Biochemist: The target is an OmpR family DNA-binding response regulator from Rhizobiaceae: MEKALGHVLVVEDEYLIAVDLAEALERHGATILGPFSSVAHATAAIDNASKLDGAVIDINLGGELSFPIAALLRQKRIPFIFTSGYDRVVIPPSLSQVPLVSKPADSREIAALLLSLLGKGHQELQ

The starting antibody Fv, numbered sequentially along each chain, is: VH: EVQLVQSGAEVKKPGESLKISCKGSGYNFPVGWVGWVRQMPGKGLEWMGDIFQYLSKIYYSEKFKVQVTISADKSISTAYLQWSSLKASDTAMYYCARPPNQGSPGFAYWGQGTLVTVSS VL: DIVMTQTPLSLSVTPGQPASISCRSSQSLVDELGDTLLHWYLQKPGQSPQLLIYEISIRDEGVPDRFSGSGSGTDFTLKISRVEAEDVGVYYCMQNFNFRYTFGQGTKVEIK

Modelled complex:
């Protein structure tokens, strides 16, 4: 039996933004993994998680770029979105199809976008 | 299942305008990229541009960015390719295509194509 | 723009025999995460193109294992271990490394 919204990773180093985002996701019934503020903590959490259905990750975590987190999520086929002031031109080409929400952004809009990504789309047949 | 269904073949004269469509189903259309690819008679494939409707982002090939307009209407899950003034050299097959929502880059799903014939 | 060059441009193959198609890019397609943005498509006669292999060597869903891809950097190869009648069509390599996608010229594969 599948629970309503599922498990969502949040990676964001700005405390108030992280809290706002988590609350917006929880209003849609998500179980939050995090928030985490570093690549090291987020990667460890992904490796130890028994369930992870989606993620919202900030590109710049206090000067450290989150692309290793993104690569791991992509490898595990977990849908996610980026938040940042960066645009598509600075993102590694292998991540160019990942939705990016430019700051400033409304946490409700971010949550809605993620829920849309968690809906039905292209399905791997295996 | 993901499906991309394009509008029917068009026969036009030089100077006329045209708007062709690509309707998506089986996925949440606003969160998917839709690209346009041209194939001139007997020739290979050329990328024209793509659109991500949810964030209103449109990217054009330099070759095509002044020749066509790419747009979408998320309320009816439809992307568009539009010419303001067709030329005979616009005679081609036009495909819409999209990648999977996440994961692998590349165009995994293709429409059936719209043949546009421009002749006097 | 990144130029994609395919060889040969046409290939006539006896059924059951192997086929090999080469694709060369004018620059490296490897990004800073180590992924290589090189993909292969098949356009069967009268049909839309279909994704065959992505990121050099990963077969798309439903693609038979007689198709394989290999290569690195700027030189890539698509192999069909035993060509069948349904493999007839034009094969294209494509890169999306620089956000300006380019296709190779195509390789037409026929059964003789």
């Amino acid at each position: 039996m599948e629970k309503a919204l599922g498990h969502v990773l949040v990676v964001e180093d700005e405390y108030l933004i992280a809290v706002d985002l988590a609350e917006a996701l929880e209003r849609h019934g998500a179980t939050i993994l995090g928030p985490f503020s570093s690549v090291a903590h987020a990667t460890a959490a992904i490796d130890n998680a028994s369930k992870l259905d989606g993620a919202v990750i900030d590109i710049n975590l206090g000067g450290e770029l989150s692309f290793p987190i993104a690569a791991l999520l992509r490898q595990k086929r977990i849908p996610f979105i980026f938040t940042s002031g960066y645009d598509r031109v600075v993102i590694p080409p292998s991540l160019s199809q990942v939705p990016l929400v430019s700051k400033p952004a409304d946490s409700r809009e971010i949550a809605a976008l993620l829920l849309s990504l968690l809906g039905k789309g292209h399905q791997e047949l295996q | 299942e993901v499906q991309l269904v394009q509008s029917g073949a068009e026969v036009k004269k030089p100077g006329e305008s045209l708007k062709i469509s690509c309707k998506g189903s089986g996925y949440n259309f606003p969160v998917g990229w839709v690209g346009w690819v041209r194939q001139m008679p007997g020739k290979g494939l050329e990328w024209m541009g793509d659109i991500f409707q949810y964030l209103s982002k449109i990217y054009y090939s330099e070759k095509f960015k002044v020749q066509v307009t790419i747009s979408a209407d998320k309320s009816i899950s439809t992307a568009y390719l539009q010419w303001s003034s067709l030329k005979a050299s616009d005679t081609a097959m036009y495909y819409c295509a999209r990648p999977p929502n996440q994961g692998s880059p590349g165009f995994a799903y293709w429409g059936q194509g719209t043949l546009v014939t421009v002749s006097s | 723009d990144i130029v994609m060059t395919q060889t040969p441009l046409s290939l006539s193959v006896t059924p059951g025999q192997p086929a090999s198609i080469s694709c060369r890019s004018s620059q490296s397609l490897v990004d800073e995460l180590g992924d290589t943005l090189l993909h292969w498509y098949l356009q069967k006669p009268g049909q839309s193109p279909q994704l065959l292999i992505y990121e050099i060597s990963i077969r798309d869903e439903g693609v038979p294992d007689r198709f394989s891809g290999s290569g690195s950097g700027t030189d890539f190869t698509l192999k069909i271990s035993r060509v069948e009648a349904e493999d007839v069509g034009v094969y294209y390599c494509m890169q999306n490394f620089n956000f300006r996608y380019t296709f190779g010229q195509g390789t037409k594969v026929e059964i003789k």

How does it sit?

Structural biologist: The heavy chain covers the target's helical L113, S116 and L117 and reaches Q97 and P99. Light-chain CDR-L1 lies along the target's P92–L95 loop. Every structure and change in binding here is computed, not measured.

Biochemist: Heavy-chain G103, in CDR-H3, grazes target R77. Does G103F gain or lose affinity?

Structural biologist: It gains a great deal of predicted affinity and becomes the parent, the design to build on. The ring rests against target R74, R77, I78 and P79, and its backbone hydrogen-bonds to R74. The pose shifts, costing light-chain Y54 its hydrogen bond to target R77, but the newly buried surface probably outweighs that.

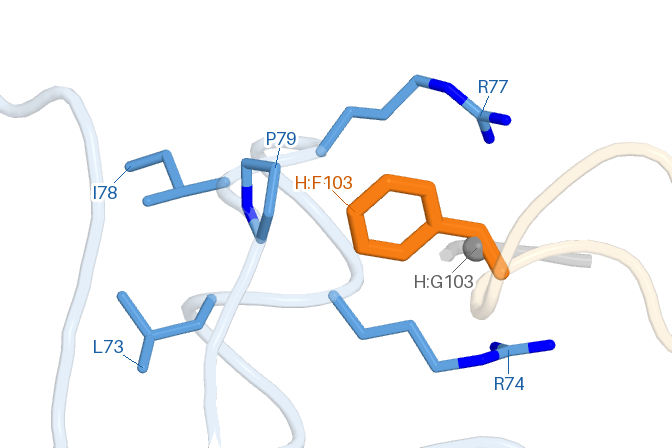
Heavy-chain G103F, with the old residue gray, the new orange, and target residues including R74, R77 and P79 blue. In every panel, a dashed line is a polar contact in that particular model; a bond that most other predictions lack is treated as absent in the text.

Biochemist: Nearby heavy-chain N101 also brushes target R77. Claim: N101Y beats the parent. Agree?

Structural biologist: Disagree; it is predicted to bind worse. Tyrosine only skims target Q97, and heavy-chain F103 loses its backbone bond to R74, suggesting the bulk disturbs CDR-H3.

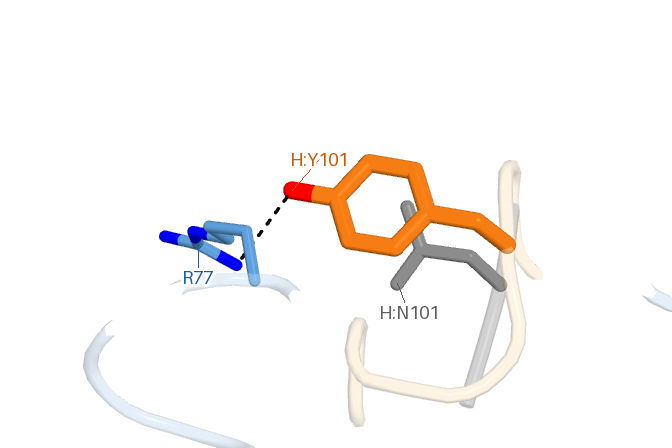
Heavy-chain N101Y beside target R77.

Biochemist: Heavy-chain Y54 and L55, in CDR-H2, both touch target L113. Should I worry that Y54V with L55I might wreck binding?

Structural biologist: Yes, predicted binding worsens sharply. Valine keeps L113, isoleucine hardly reaches target L100, and heavy-chain V31 loses target S116. Beta-branched side chains may fit this helix poorly, though neither mutation is isolated.

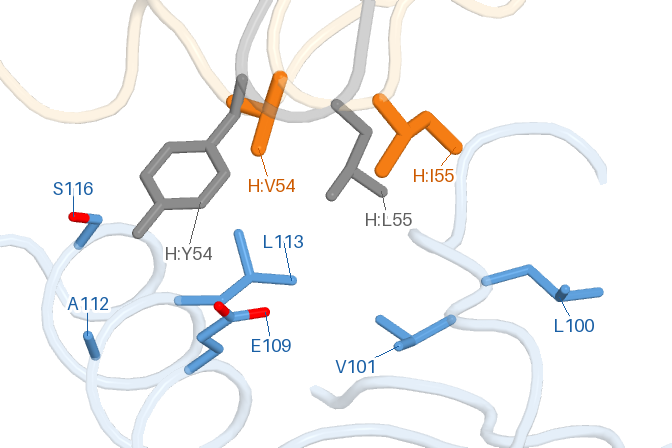
Heavy-chain Y54V and L55I with target L100, L113 and S116.

Biochemist: Light-chain D35, in CDR-L1, forms a salt bridge with target R74 and a hydrogen bond with S94. Should I prioritize D35Y?

Structural biologist: Yes, predicted binding rises, making this the parent. Tyrosine hydrogen-bonds to R74 and lies against both R74 and S94. That broader contact apparently repays the lost charge pair.

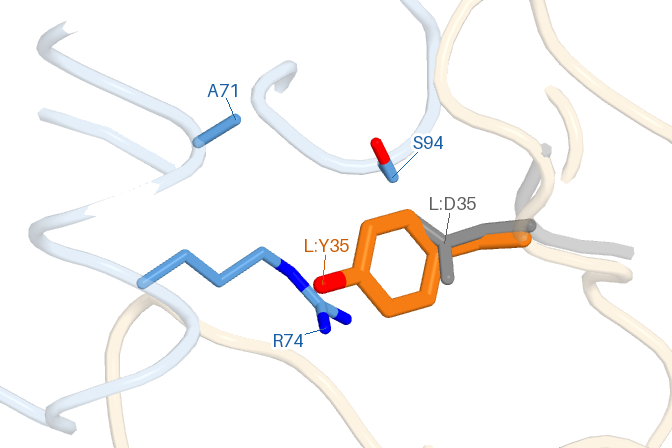
Light-chain D35Y with target A71, R74 and S94.

Biochemist: Heavy-chain W33, in CDR-H1, and Y54 touch target Q97 and L113 respectively, each hydrogen-bonding to the backbone. I need at least the parent's affinity. Does W33Y with Y54I clear that bar?

Structural biologist: No, it is predicted to fall far short. Both keep their packing but lose those bonds. Heavy-chain L55 also leaves target L113, and light-chain Y35 loses its bond to R74. The missing hydrogen bonds may explain it, but I cannot apportion blame.

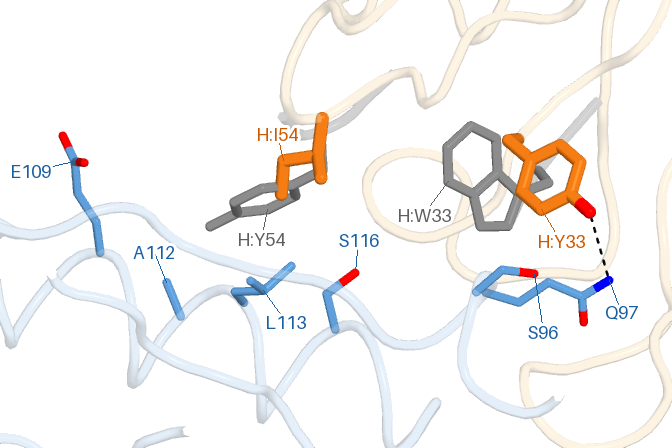
Heavy-chain W33Y and Y54I with target Q97 and L113.

Biochemist: Light-chain D31, in CDR-L1, touches target P93 and hydrogen-bonds to S94's backbone and side chain. Does D31Y gain or lose affinity?

Structural biologist: It loses heavily in the prediction, and the mutant cannot be placed reliably. A bulky ring probably cannot reproduce the small carboxylate's paired bonds.

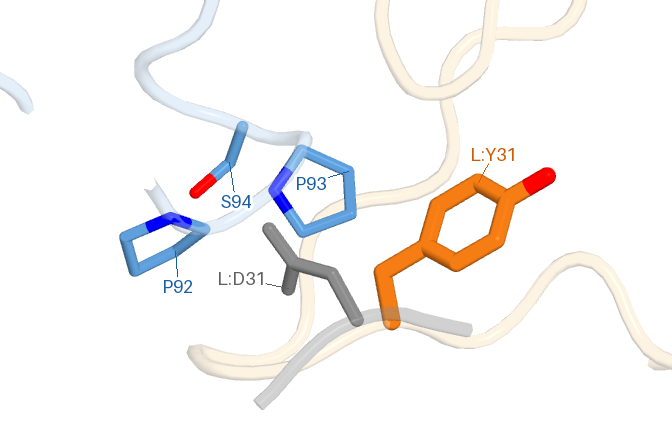
Light-chain D31Y with target P92, P93 and S94.

Biochemist: Heavy-chain F103 contacts target R74 and R77–F80, while light-chain L37, in CDR-L1, meets P93 and S94. Claim: F103Y with L37F beats the parent.

Structural biologist: Disagree; modelled binding is far worse, with no dependable pose to explain why. Either site may lack room for a larger side chain.

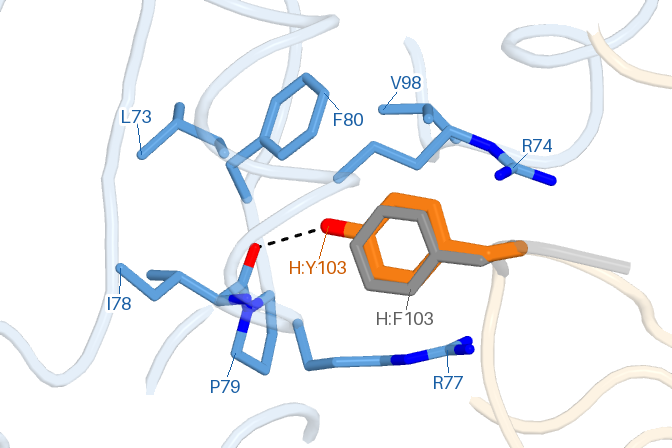
Heavy-chain F103Y with target R74 and R77–F80.

Biochemist: In heavy-chain CDR-H2, Q53 has no lasting target contact, while Y54 bonds to target L113's backbone. Should Q53A with Y54F worry me?

Structural biologist: No, the pair is expected to enhance binding and becomes the parent. A53 stays uninvolved, while F54 presses against target A112 and L113. Heavy-chain F52 gains L113, and heavy-chain S104 hydrogen-bonds to target R77. The ring seems more useful than the hydroxyl on this nonpolar patch, although Q53A may contribute.

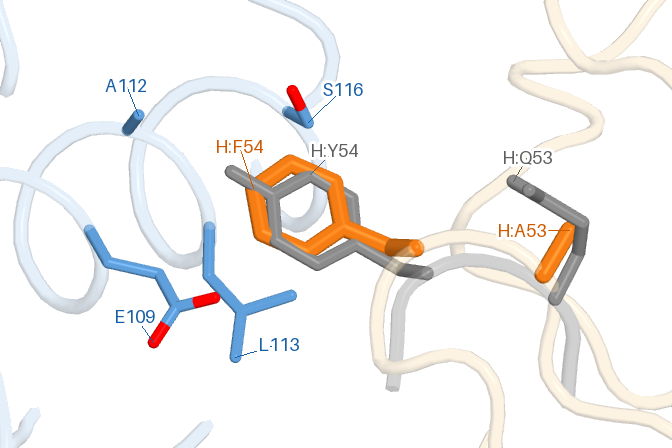
Heavy-chain Q53A and Y54F with target A112 and L113.

Biochemist: Light-chain L33, in CDR-L1, touches target A71, P92 and L95. Should I prioritize L33I?

Structural biologist: No particular reason; predicted binding is about equal, so the parent stays. Isoleucine loses P92 but keeps A71 and L95, apparently enough hydrophobic contact.

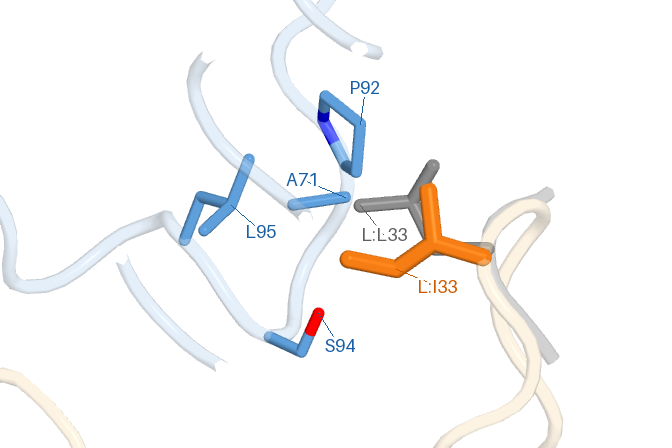
Light-chain L33I with target A71, P92 and L95.

Biochemist: Neighbouring light-chain E32 leans on target P92. Is E32L at least as good as the parent?

Structural biologist: Yes, it roughly matches in predicted binding, but is not kept. Leucine still meets P92, and heavy-chain Q102 picks up target Q97. The charge seems dispensable.

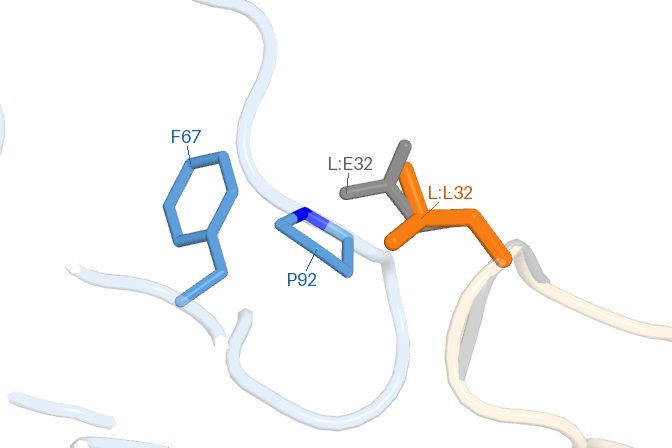
Light-chain E32L with target F67 and P92.

Biochemist: Heavy-chain Q102, in CDR-H3, touches target P79 and V98 and hydrogen-bonds to F80's backbone. Light-chain R100, in CDR-L3, makes no consistent contact. Does Q102M with R100Q gain or lose affinity?

Structural biologist: It gains predicted affinity, and both mutations carry forward. Methionine gives up the hydrogen bond but adds target P99 and L117, plausibly suiting these hydrophobic surroundings. Light-chain Q100 stays off the target, though removing its charge could matter.

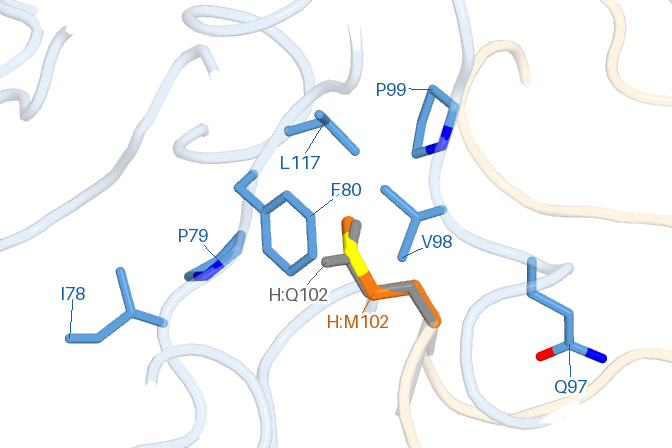
Heavy-chain Q102M with target P79, V98, P99 and L117.

Biochemist: Light-chain D31 bonds to target S94, and light-chain F99, in CDR-L3, rests on S96. Claim: D31N with F99E binds better.

Structural biologist: Disagree; it is predicted to be much worse, and its placement is uncertain. Asparagine may weaken the S94 bonds, or glutamate may sacrifice useful aromatic packing.

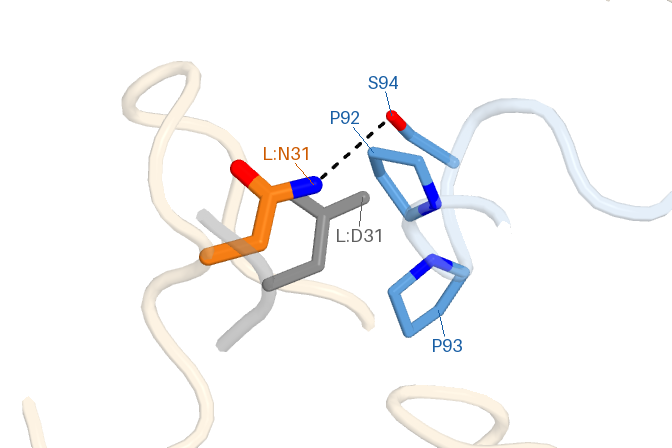
Light-chain D31N with target P92, P93 and S94.

Biochemist: Heavy-chain G26, in CDR-H1, makes a backbone hydrogen bond to target H122. Heavy-chain F103 contacts target R74, R77–F80 and L125. Should I worry about G26L with F103Q?

Structural biologist: Yes, computed binding drops steeply. Leucine merely brushes target Q123, and glutamine retains only R77. Despite new contacts elsewhere, heavy-chain M102 loses target L117 and light-chain Y35 its R74 bond. Losing the ring is a plausible cause, but G26L could share responsibility.

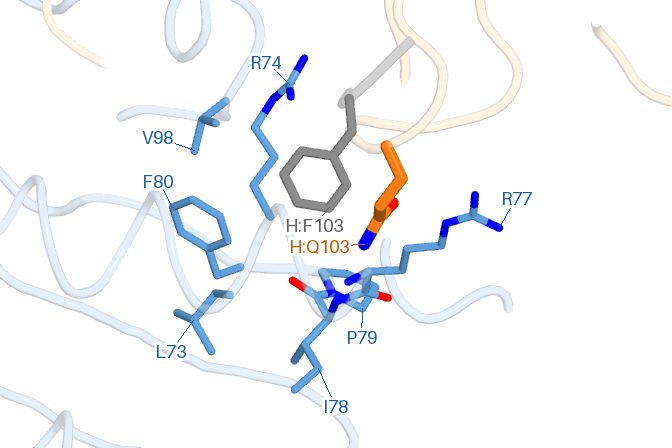
Heavy-chain F103Q with target R74 and R77–F80.

Biochemist: Heavy-chain R98, in CDR-H3, has no persistent target contact. Should I prioritize R98H?

Structural biologist: No particular reason; predicted binding hardly moves, and the parent stays. Histidine makes no stable contact either, which is probably why.

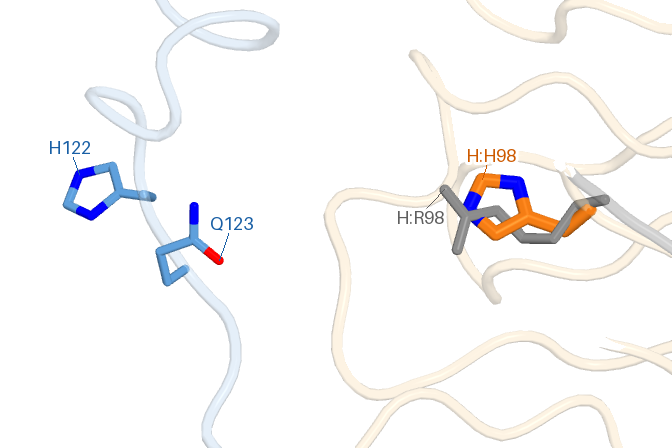
Heavy-chain R98H with target H122 and Q123.

Biochemist: Which design is best overall?

Structural biologist: The one with heavy-chain Q53A, Y54F, Q102M and G103F plus light-chain D35Y and R100Q. Its interface is confidently modelled, and it is predicted to bind far better than the start: VH: EVQLVQSGAEVKKPGESLKISCKGSGYNFPVGWVGWVRQMPGKGLEWMGDIFAFLSKIYYSEKFKVQVTISADKSISTAYLQWSSLKASDTAMYYCARPPNMFSPGFAYWGQGTLVTVSS VL: DIVMTQTPLSLSVTPGQPASISCRSSQSLVDELGYTLLHWYLQKPGQSPQLLIYEISIRDEGVPDRFSGSGSGTDFTLKISRVEAEDVGVYYCMQNFNFQYTFGQGTKVEIK

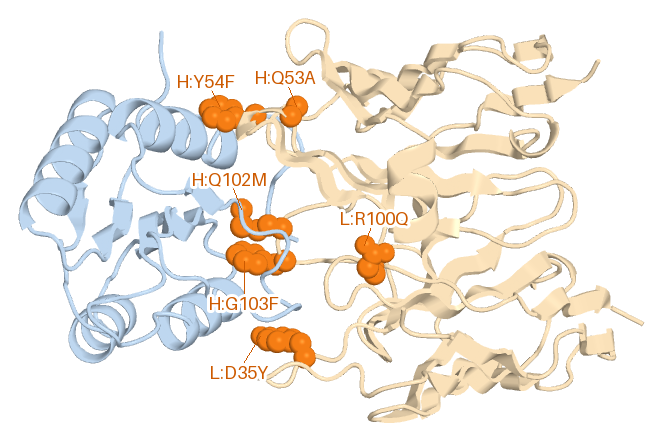
The final complex, with the target pale blue, the binder pale orange and mutated side chains as orange spheres.

Biochemist: So what does this target want?

Structural biologist: The predictions favor phenylalanine at heavy-chain 103, against target R74 and R77–F80, and tyrosine at light-chain 35, spanning R74 and S94. On evidence from paired mutations, they also favor methionine at heavy-chain 102 and an aromatic ring at heavy-chain 54, both on nonpolar patches. Keep light-chain D31 for its bonds to target S94, and probably heavy-chain W33 for target Q97's backbone.

Light-chain 32 and 33 and heavy-chain 98 tolerate the mutations tried. The predictions argue against tyrosine at light-chain 31 or heavy-chain 101. Less certainly, they disfavor beta-branched residues at heavy-chain 54 and 55, replacing heavy-chain F103, enlarging light-chain L37, or putting an acid at light-chain 99.